# Designing a minibinder against a DUF695 domain-containing protein

The target is a DUF695 domain-containing protein.

Target sequence: MSDADESVSAMETPIAPESGDEEHAVIAHFRLASGGFGEADQRELVYEAEQAMAAAVEAADVGEVDGNEFGGGEAVVYAYGPDADALFKVMESTLRGLPFRPAHVVLRRGDGESRLDL

Starting binder sequence: MSEKEIYEIIRNFYFVRLRQYRKGKRPFEPISEIVEKLFAKDDFSEEEKKIIKKVVEKLEKEFEPLVKKYKKEIKERKQ

In silico complex, binder last:
Amino acid sequence: MSDADESVSAMETPIAPESGDEEHAVIAHFRLASGGFGEADQRELVYEAEQAMAAAVEAADVGEVDGNEFGGGEAVVYAYGPDADALFKVMESTLRGLPFRPAHVVLRRGDGESRLDL
Amino acid sequence: MSEKEIYEIIRNFYFVRLRQYRKGKRPFEPISEIVEKLFAKDDFSEEEKKIIKKVVEKLEKEFEPLVKKYKKEIKERKQ
């Protein structure tokens, strides 16, 4: 079980005060055509989509796109904000445009989650 | 894949997970446990597995101060 905590300056950004645990999330999962970490061109497509979604989410003021992961033959993109549905509306066209399948999104709302296949 | 590429991918992965832990979005996970679980789903070659293990050992050491700092921060918030 995990419990539960650095040398890198990017991780030193100030922590916003935490009140409540009700931040929503959109977590997108894609099966890459290649296993492992995927190929460089596959990762580049995900980076480009992430950048576009980060810009769109910021412009719409619905939250932030908070990073990506590659491994296990999957790519994952994380986004957070006060309303998972508003986040997903902004991200949906870009997520559906990525060519990696199967793919799904987990929408986390307060203490509940739902799954949407893409 | 080169060792440098593997290092950068896993380093990024661990940054994302640690940031989420610091923000209370997930429990702490040691990097070795994360990598073991992810790569059990995968067909990495034996050569790739050796490189991944070397990278994981290096990253675990590099991130040790940050992990201690975040664990302390979270413990103090709960007090």
């Amino acid at each position: 079980m995990s419990d539960a905590d650095e040398s890198v300056s990017a991780m030193e950004t100030p922590i916003a005060p935490e009140s409540g645990d009700e931040e929503h999330a959109v977590i997108a999962h894609f099966r890459l055509a290649s296993g492992g970490f995927g190929e460089a061109d596959q990762r580049e497509l995900v980076y480009e989509a992430e950048q576009a979604m980060a810009a769109a989410v910021e412009a719409a003021d619905v939250g932030e796109v908070d990073g990506n992961e590659f491994g296990g033959g999957e790519a994952v993109v994380y986004a957070y904000g006060p309303d998972a549905d508003a986040l997903f509306k902004v991200m949906e066209s870009t997520l559906r445009g990525l060519p990696f399948r199967p793919a799904h999104v987990v929408l986390r709302r307060g203490d509940g989650e739902s799954r949407l296949d893409l | 894949m080169s060792e440098k590429e593997i290092y950068e991918i896993i380093r990024n992965f661990y940054f994302v997970r640690l940031r989420q832990y610091r923000k209370g979005k997930r429990p702490f996970e040691p990097i070795s446990e994360i990598v073991e679980k992810l790569f059990a789903k995968d067909d990495f070659s034996e050569e790739e597995k050796k490189i991944i293990k070397k990278v994981v050992e290096k990253l675990e050491k590099e991130f040790e101060p940050l992990v201690k700092k975040y664990k302390k921060e979270i413990k103090e918030r709960k007090q």

Every structure here is a model, and each effect on binding comes from a calculation on the interface rather than from an experiment.

## Binder helix 3 and the two ends of helix 1

The first design carries Y70K, which replaces a tyrosine in binder helix 3 that has no stable contact with the target. The replacement is predicted to be neutral, so the starting sequence remains the running best. The lysine finds no partner either, although the binder shifts and its Phe13 comes to rest against target Phe70.

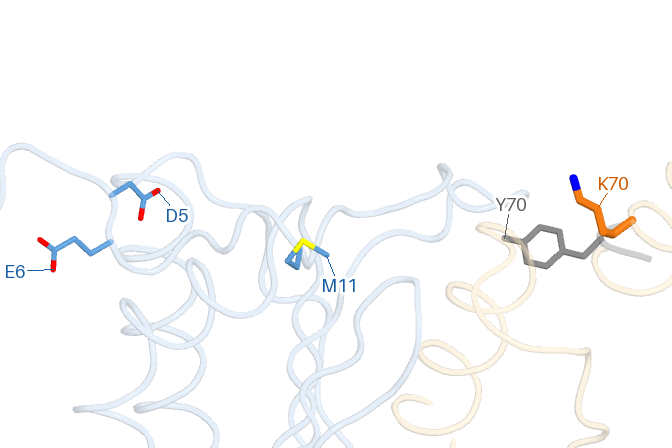
Y70K is shown with the old side chain in gray, the new one in orange, and target Asp5, Glu6 and Met11 in blue. In every panel, a dashed line is a polar contact in that particular model; the discussion ignores those that don't recur across predictions.

M1F replaces the binder's N-terminal methionine, which lies against target Phe37. This design scores far below the running best. The model cannot place it reliably on the target, so there are no new contacts to interpret. One possibility is that a rigid ring cannot fit where the flexible methionine does.

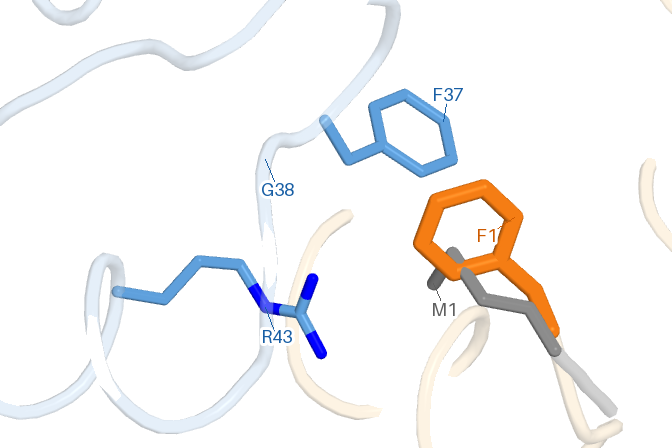
M1F is shown with target Phe37, Gly38 and Arg43.

Binder Arg22, in helix 1, hydrogen-bonds to the backbone of target Thr13, and R22A cuts it back to a methyl group. Predicted binding is essentially unchanged, and the replacement is not kept. The hydrogen bond disappears and the binder moves, which suggests that this bond to a target loop contributes little.

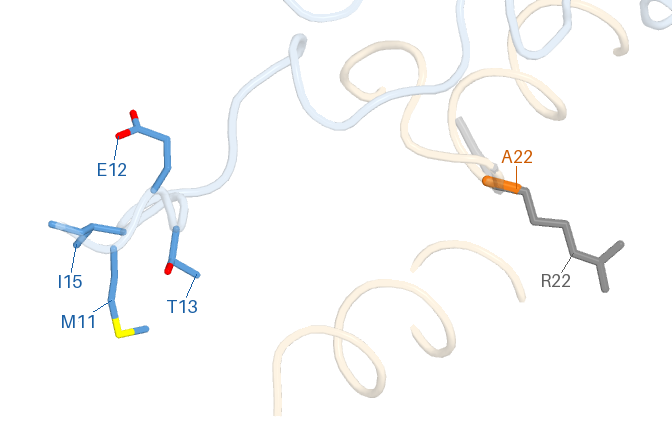
R22A is shown with target Met11, Glu12, Thr13 and Ile15.

E5L puts leucine in place of binder Glu5, which forms a salt bridge from helix 1 to target Arg43. The design comes out behind in the prediction. In the shifted complex, leucine only grazes Arg43. Such a marginal contact probably cannot make up for the lost pairing of opposite charges.

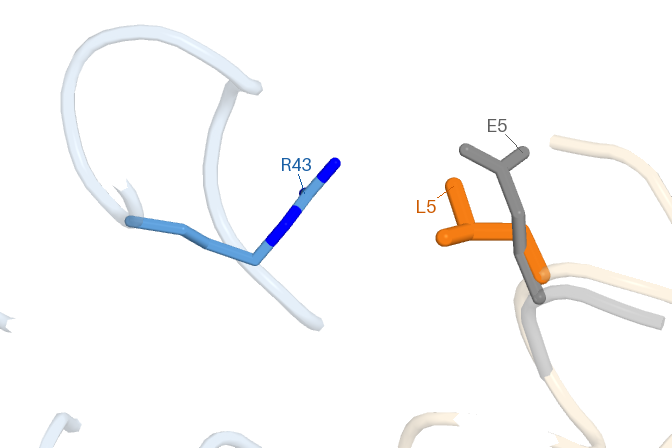
E5L is shown with target Arg43.

## Basic side chains in and just after binder helix 1

K25R changes the loop after helix 1, where binder Lys25 forms a salt bridge with target Glu23 and leans on target Tyr80. The replacement is predicted to improve binding greatly, and this design becomes the running best.

Arg25 keeps both partners, adds salt bridges to target Glu64 and Asp66, and also lies against Glu64. As the binder resettles, its Phe13 meets target Phe70, and its Gln20 takes over from its Arg19 in hydrogen-bonding to the backbone of target Asp66. The likely advantage is arginine's broad guanidinium group, which can span a cluster of carboxylates more readily than lysine's compact amino group. Arg25 is carried forward.

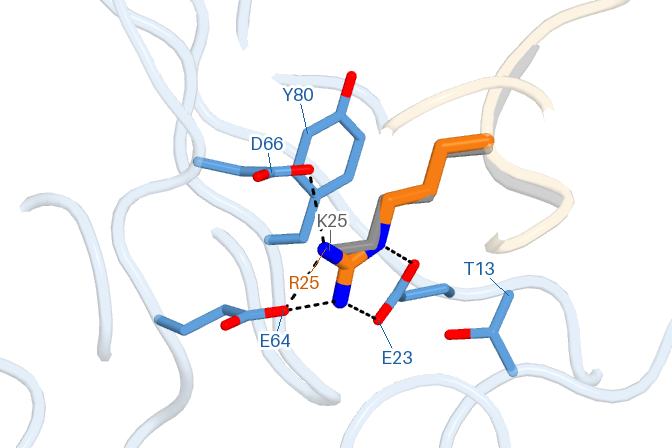
K25R is shown with target Thr13, Glu23, Glu64, Asp66 and Tyr80, with the old binder superimposed on the new pose.

R11K exchanges one basic residue for another in helix 1, where binder Arg11 makes no lasting contact with the target. The design scores about level with the running best, which stays in place. Lys11 is similarly unengaged, so the interface seems to have little to gain or lose.

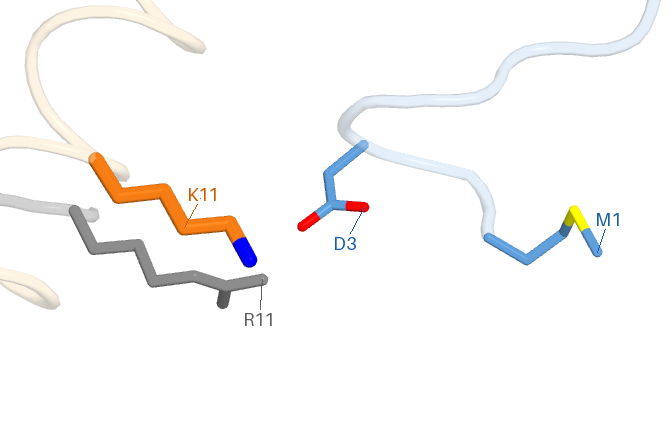
R11K is shown with target Met1 and Asp3.

Further along helix 1, R17Y replaces binder Arg17, which lies alongside target Glu69 and forms a salt bridge with it. By the model, this design is less likely to bind. Tyrosine makes no stable target contact. Binder Asn12 also loses its hydrogen bond to the backbone of target Asn68, while binder Phe13 and Gln20 come away from target Phe70 and Tyr78, respectively. Binder Arg26 picks up a salt bridge to Glu69, but apparently cannot substitute for a positive charge anchored on the helix itself.

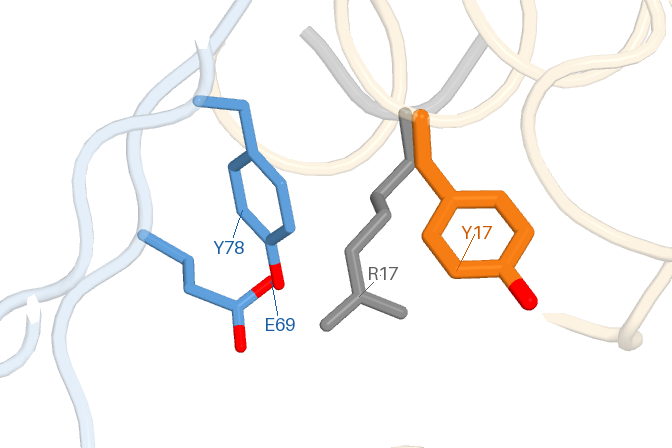
R17Y is shown with target Glu69 and Tyr78.

R22K returns to binder Arg22, which in the running best only brushes target Ile15. The predicted effect is neutral, and arginine stays. The binder shifts and the lysine has no consistent partner. Together with the alanine result, this suggests that little depends on this side chain.

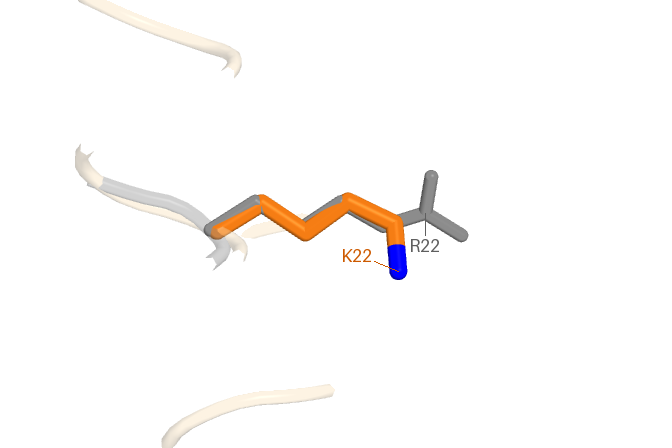
R22K is shown with the old binder superimposed on the new pose and no target residue near enough to draw.

## Binder helix 2 and the following loop

D43N removes the charge from binder Asp43, a loop residue with no persistent target contact. The design comes out about even in the prediction and is not kept. Asn43 is no more engaged than the aspartate. The binder moves, losing the contacts of its Asn12 with the target Asn68 backbone and its Phe13 with target Phe70, so these appear to be dispensable here.

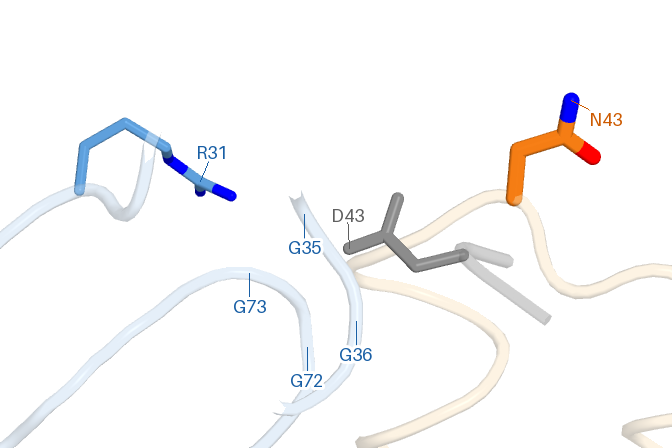
D43N is shown with target Arg31, Gly35, Gly36, Gly72 and Gly73.

At the end of helix 2, binder Lys41 rests against target Gly72, and K41A shortens it to alanine. This scores close to the running best without displacing it. Alanine still touches Gly72 after a shift in pose, so the long, charged side chain seems unnecessary for that contact.

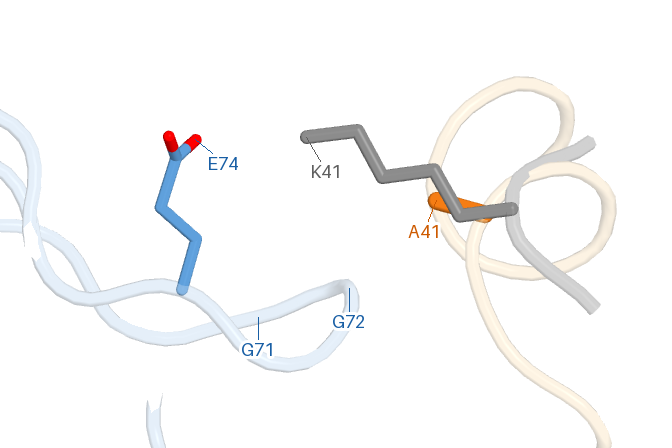
K41A is shown with target Gly71, Gly72 and Glu74.

K41G removes that same lysine side chain entirely from beside target Gly72. The replacement is predicted to be neutral, and Lys41 is retained. The pose changes and glycine has no steady hold on the target, which implies that even the contact alanine preserves is worth little.

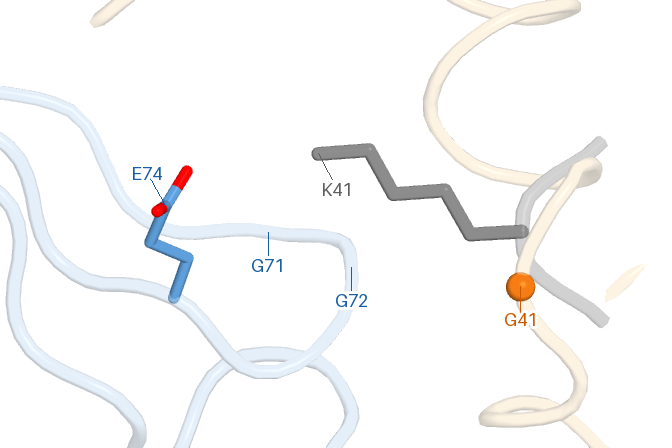
K41G is shown with target Gly71, Gly72 and Glu74.

## Binder helix 3 and the contact with target Asp66

K69V places valine in helix 3, where binder Lys69 has no regular partner on the target. Predicted binding neither improves nor worsens appreciably, and the running best stands. Valine also stays out of the interface, which probably explains the indifference.

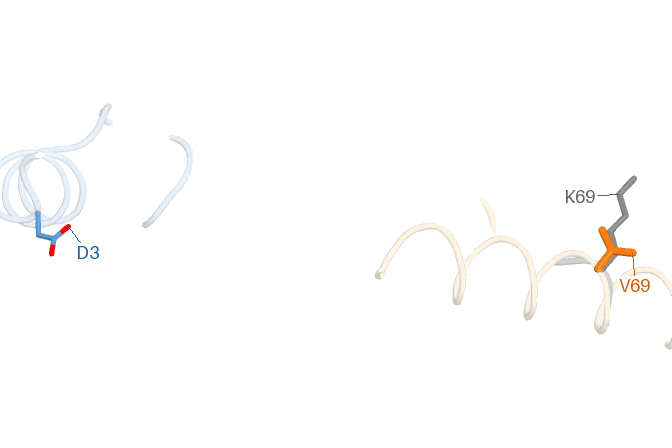
K69V is shown with target Asp3.

Binder Arg19 forms a salt bridge from helix 1 to target Asp66, and R19L makes this position hydrophobic. The replacement is predicted to impair binding. Leucine makes no stable contact, and the binder shifts: its Asn12 and Phe13 let go of target Asn68 and Phe70, and its Gln20 bonds to the side chain of Asp66 instead of the backbone. Because D43N tolerates the same Asn12 and Phe13 losses, the missing salt bridge is the likelier cause.

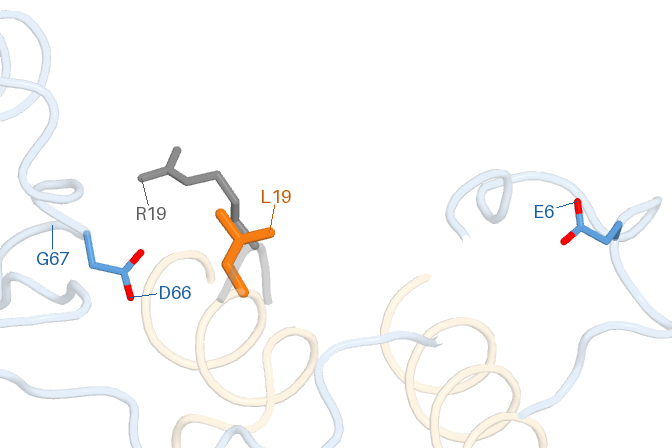
R19L is shown with target Glu6, Asp66 and Gly67.

K78E reverses the charge of binder Lys78, near the end of helix 3 and without a settled target contact. The design scores much like the running best and is not adopted. The pose changes, but glutamate gains no partner, so the charge here appears to matter little.

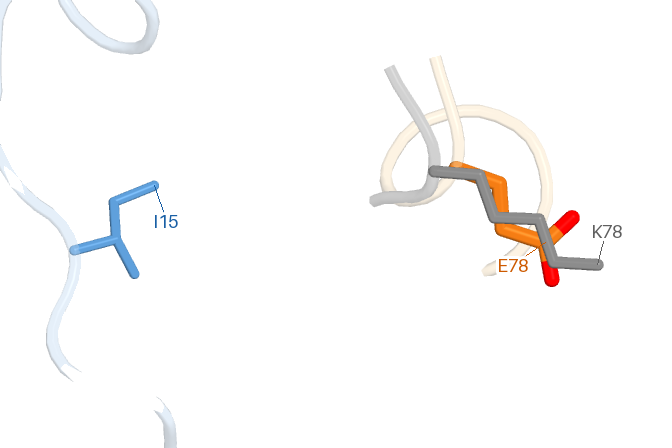
K78E is shown with target Ile15.

## The surface around target Phe37 and Phe70

I9L alters binder Ile9, a helix 1 residue that nestles against target Phe37 and Arg43. The prediction is neutral, and isoleucine stays. Leucine keeps both contacts, although in the shifted pose binder Asn12 loses its bond to the target Asn68 backbone and binder Ile52 leaves Phe37. An aliphatic side chain of the same size seems to fill the space adequately.

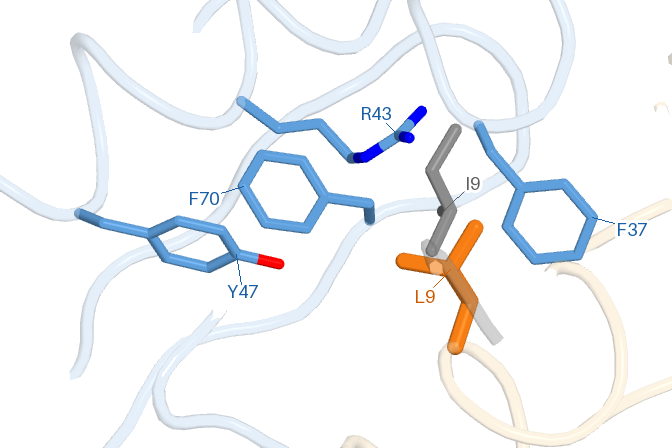
I9L is shown with target Phe37, Arg43, Tyr47 and Phe70.

One helical turn earlier, binder Ile6 also touches target Phe37, and I6P replaces it with proline. This is predicted to be deleterious. Proline still reaches Phe37 as the binder shifts, so the contacts alone do not explain the result. Proline lacks a backbone amide hydrogen and may distort this part of helix 1.

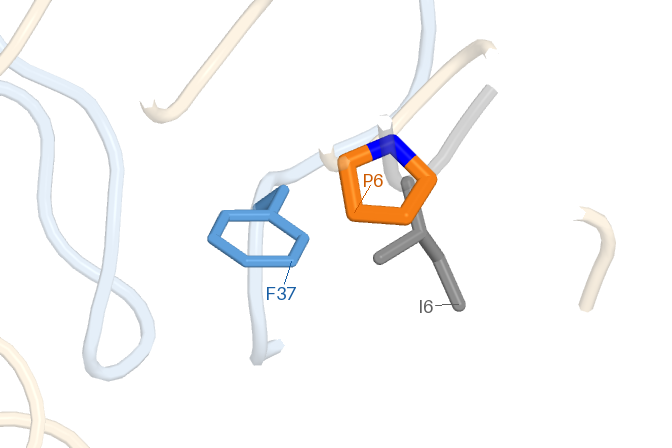
I6P is shown with target Phe37.

I9W puts tryptophan where binder Ile9 meets target Phe37 and Arg43. The design falls far behind the running best in the prediction. Trp9 touches target Phe37 and Phe70 but no longer Arg43. Binder Ile6 and Ile10 both lose Phe37, and binder Asn12 loses its bond to the target Asn68 backbone. Since leucine is tolerated, the likely problem is bulk, with the indole ring crowding its neighbors off the target.

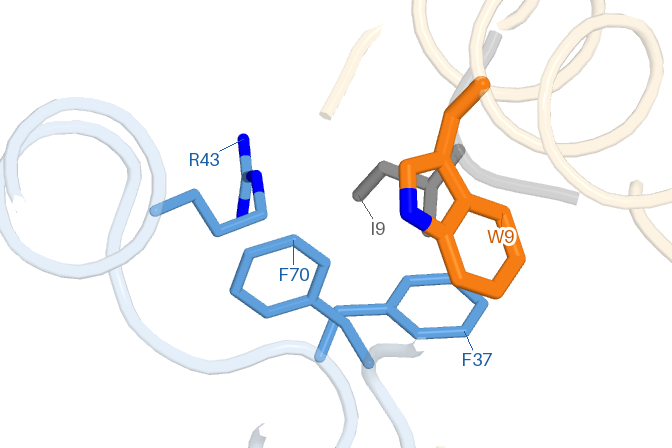
I9W is shown with target Phe37, Arg43 and Phe70.

Binder Ile52 reaches target Phe37 from helix 3, and I52T makes it smaller and more polar. By the model, binding is about as likely as before, and the running best is unchanged. Threonine only skims Phe37, while binder Asp42 gains a salt bridge to target Arg31 and binder Phe44 settles against target Gly72. Either these gains offset the loss or the Ile52 contact is minor.

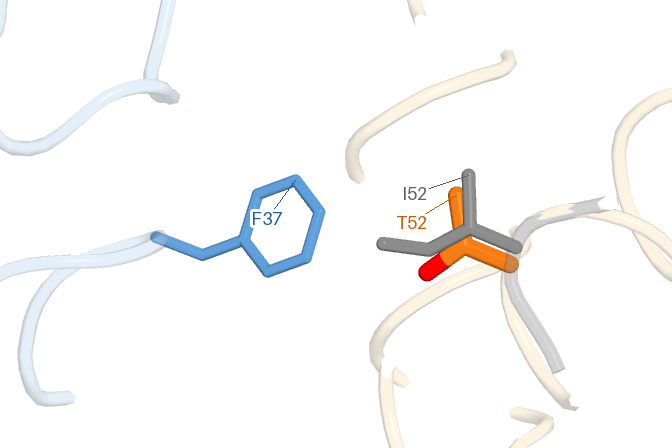
I52T is shown with target Phe37.

F13N replaces binder Phe13, whose ring projects from helix 1 onto target Glu69 and Phe70, with asparagine. The replacement is predicted to be beneficial, and this design becomes the running best.

Asn13 still lies against Glu69 and now hydrogen-bonds to the backbone of Phe70. With the change in pose, binder Val16 meets target Tyr78, binder Arg19 regains its bond to the target Asp66 backbone, and binder Arg26 touches target Pro14. This target strand seems to offer an accessible backbone group, which a small amide can pair with and a phenyl ring cannot. The smaller side chain may also let the helix seat more closely.

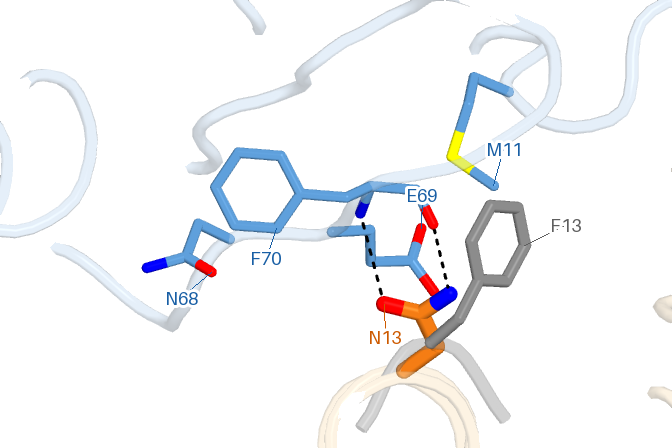
F13N is shown with target Met11, Asn68, Glu69 and Phe70.

## The interface as a whole

The best design overall combines K25R and F13N. It scores far above the starting sequence, and its interface is modelled with confidence.

Final binder sequence: MSEKEIYEIIRNNYFVRLRQYRKGRRPFEPISEIVEKLFAKDDFSEEEKKIIKKVVEKLEKEFEPLVKKYKKEIKERKQ

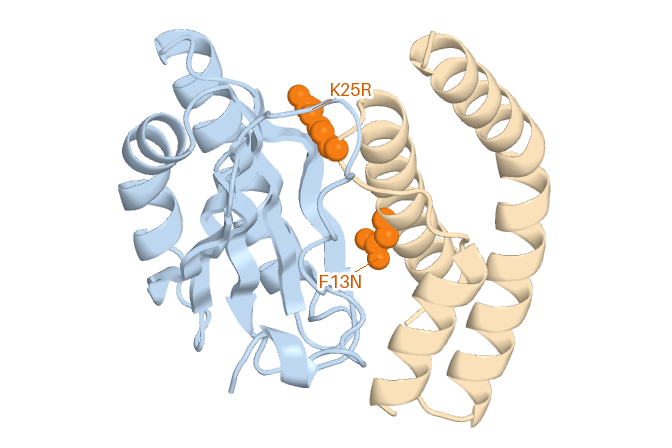
The whole final complex is shown with the target in pale blue, the binder in pale orange, and the side chains changed by K25R and F13N as orange spheres.

The predictions favor a binder that complements the target's charges. Target Glu23, Glu64 and Asp66 form an acidic patch met by binder Arg19, Lys23 and Arg25, with arginine strongly preferred to lysine at position 25. Binder Arg17 pairs with target Glu69, and binder Glu5 with target Arg43. The uncharged replacements tried at binder positions 5, 17 and 19 all weaken predicted binding.

Along the target strand from Asp66 to Phe70, the model favors polar side chains that reach the backbone. Asparagine is preferred to phenylalanine at binder position 13, where it joins the hydrogen bonding of binder Asn12, Arg19 and Gln20. Target Phe37 instead suits hydrophobic neighbors, including binder Met1, Ile9, Ile10, Leu38 and Phe44, with leucine an acceptable alternative at position 9. The roles of binder positions 10, 12, 20, 23, 38 and 44 rest on modelled contacts alone, since no design varies them.

Binder positions 11, 22, 41, 43, 52, 69, 70 and 78 tolerate the replacements tried. The predictions favor keeping the charge pairs, a small hydrogen-bonding side chain at 13 and a medium-sized aliphatic one at 9, while avoiding proline at 6 and, above all, bulky aromatic rings at 1 and 9.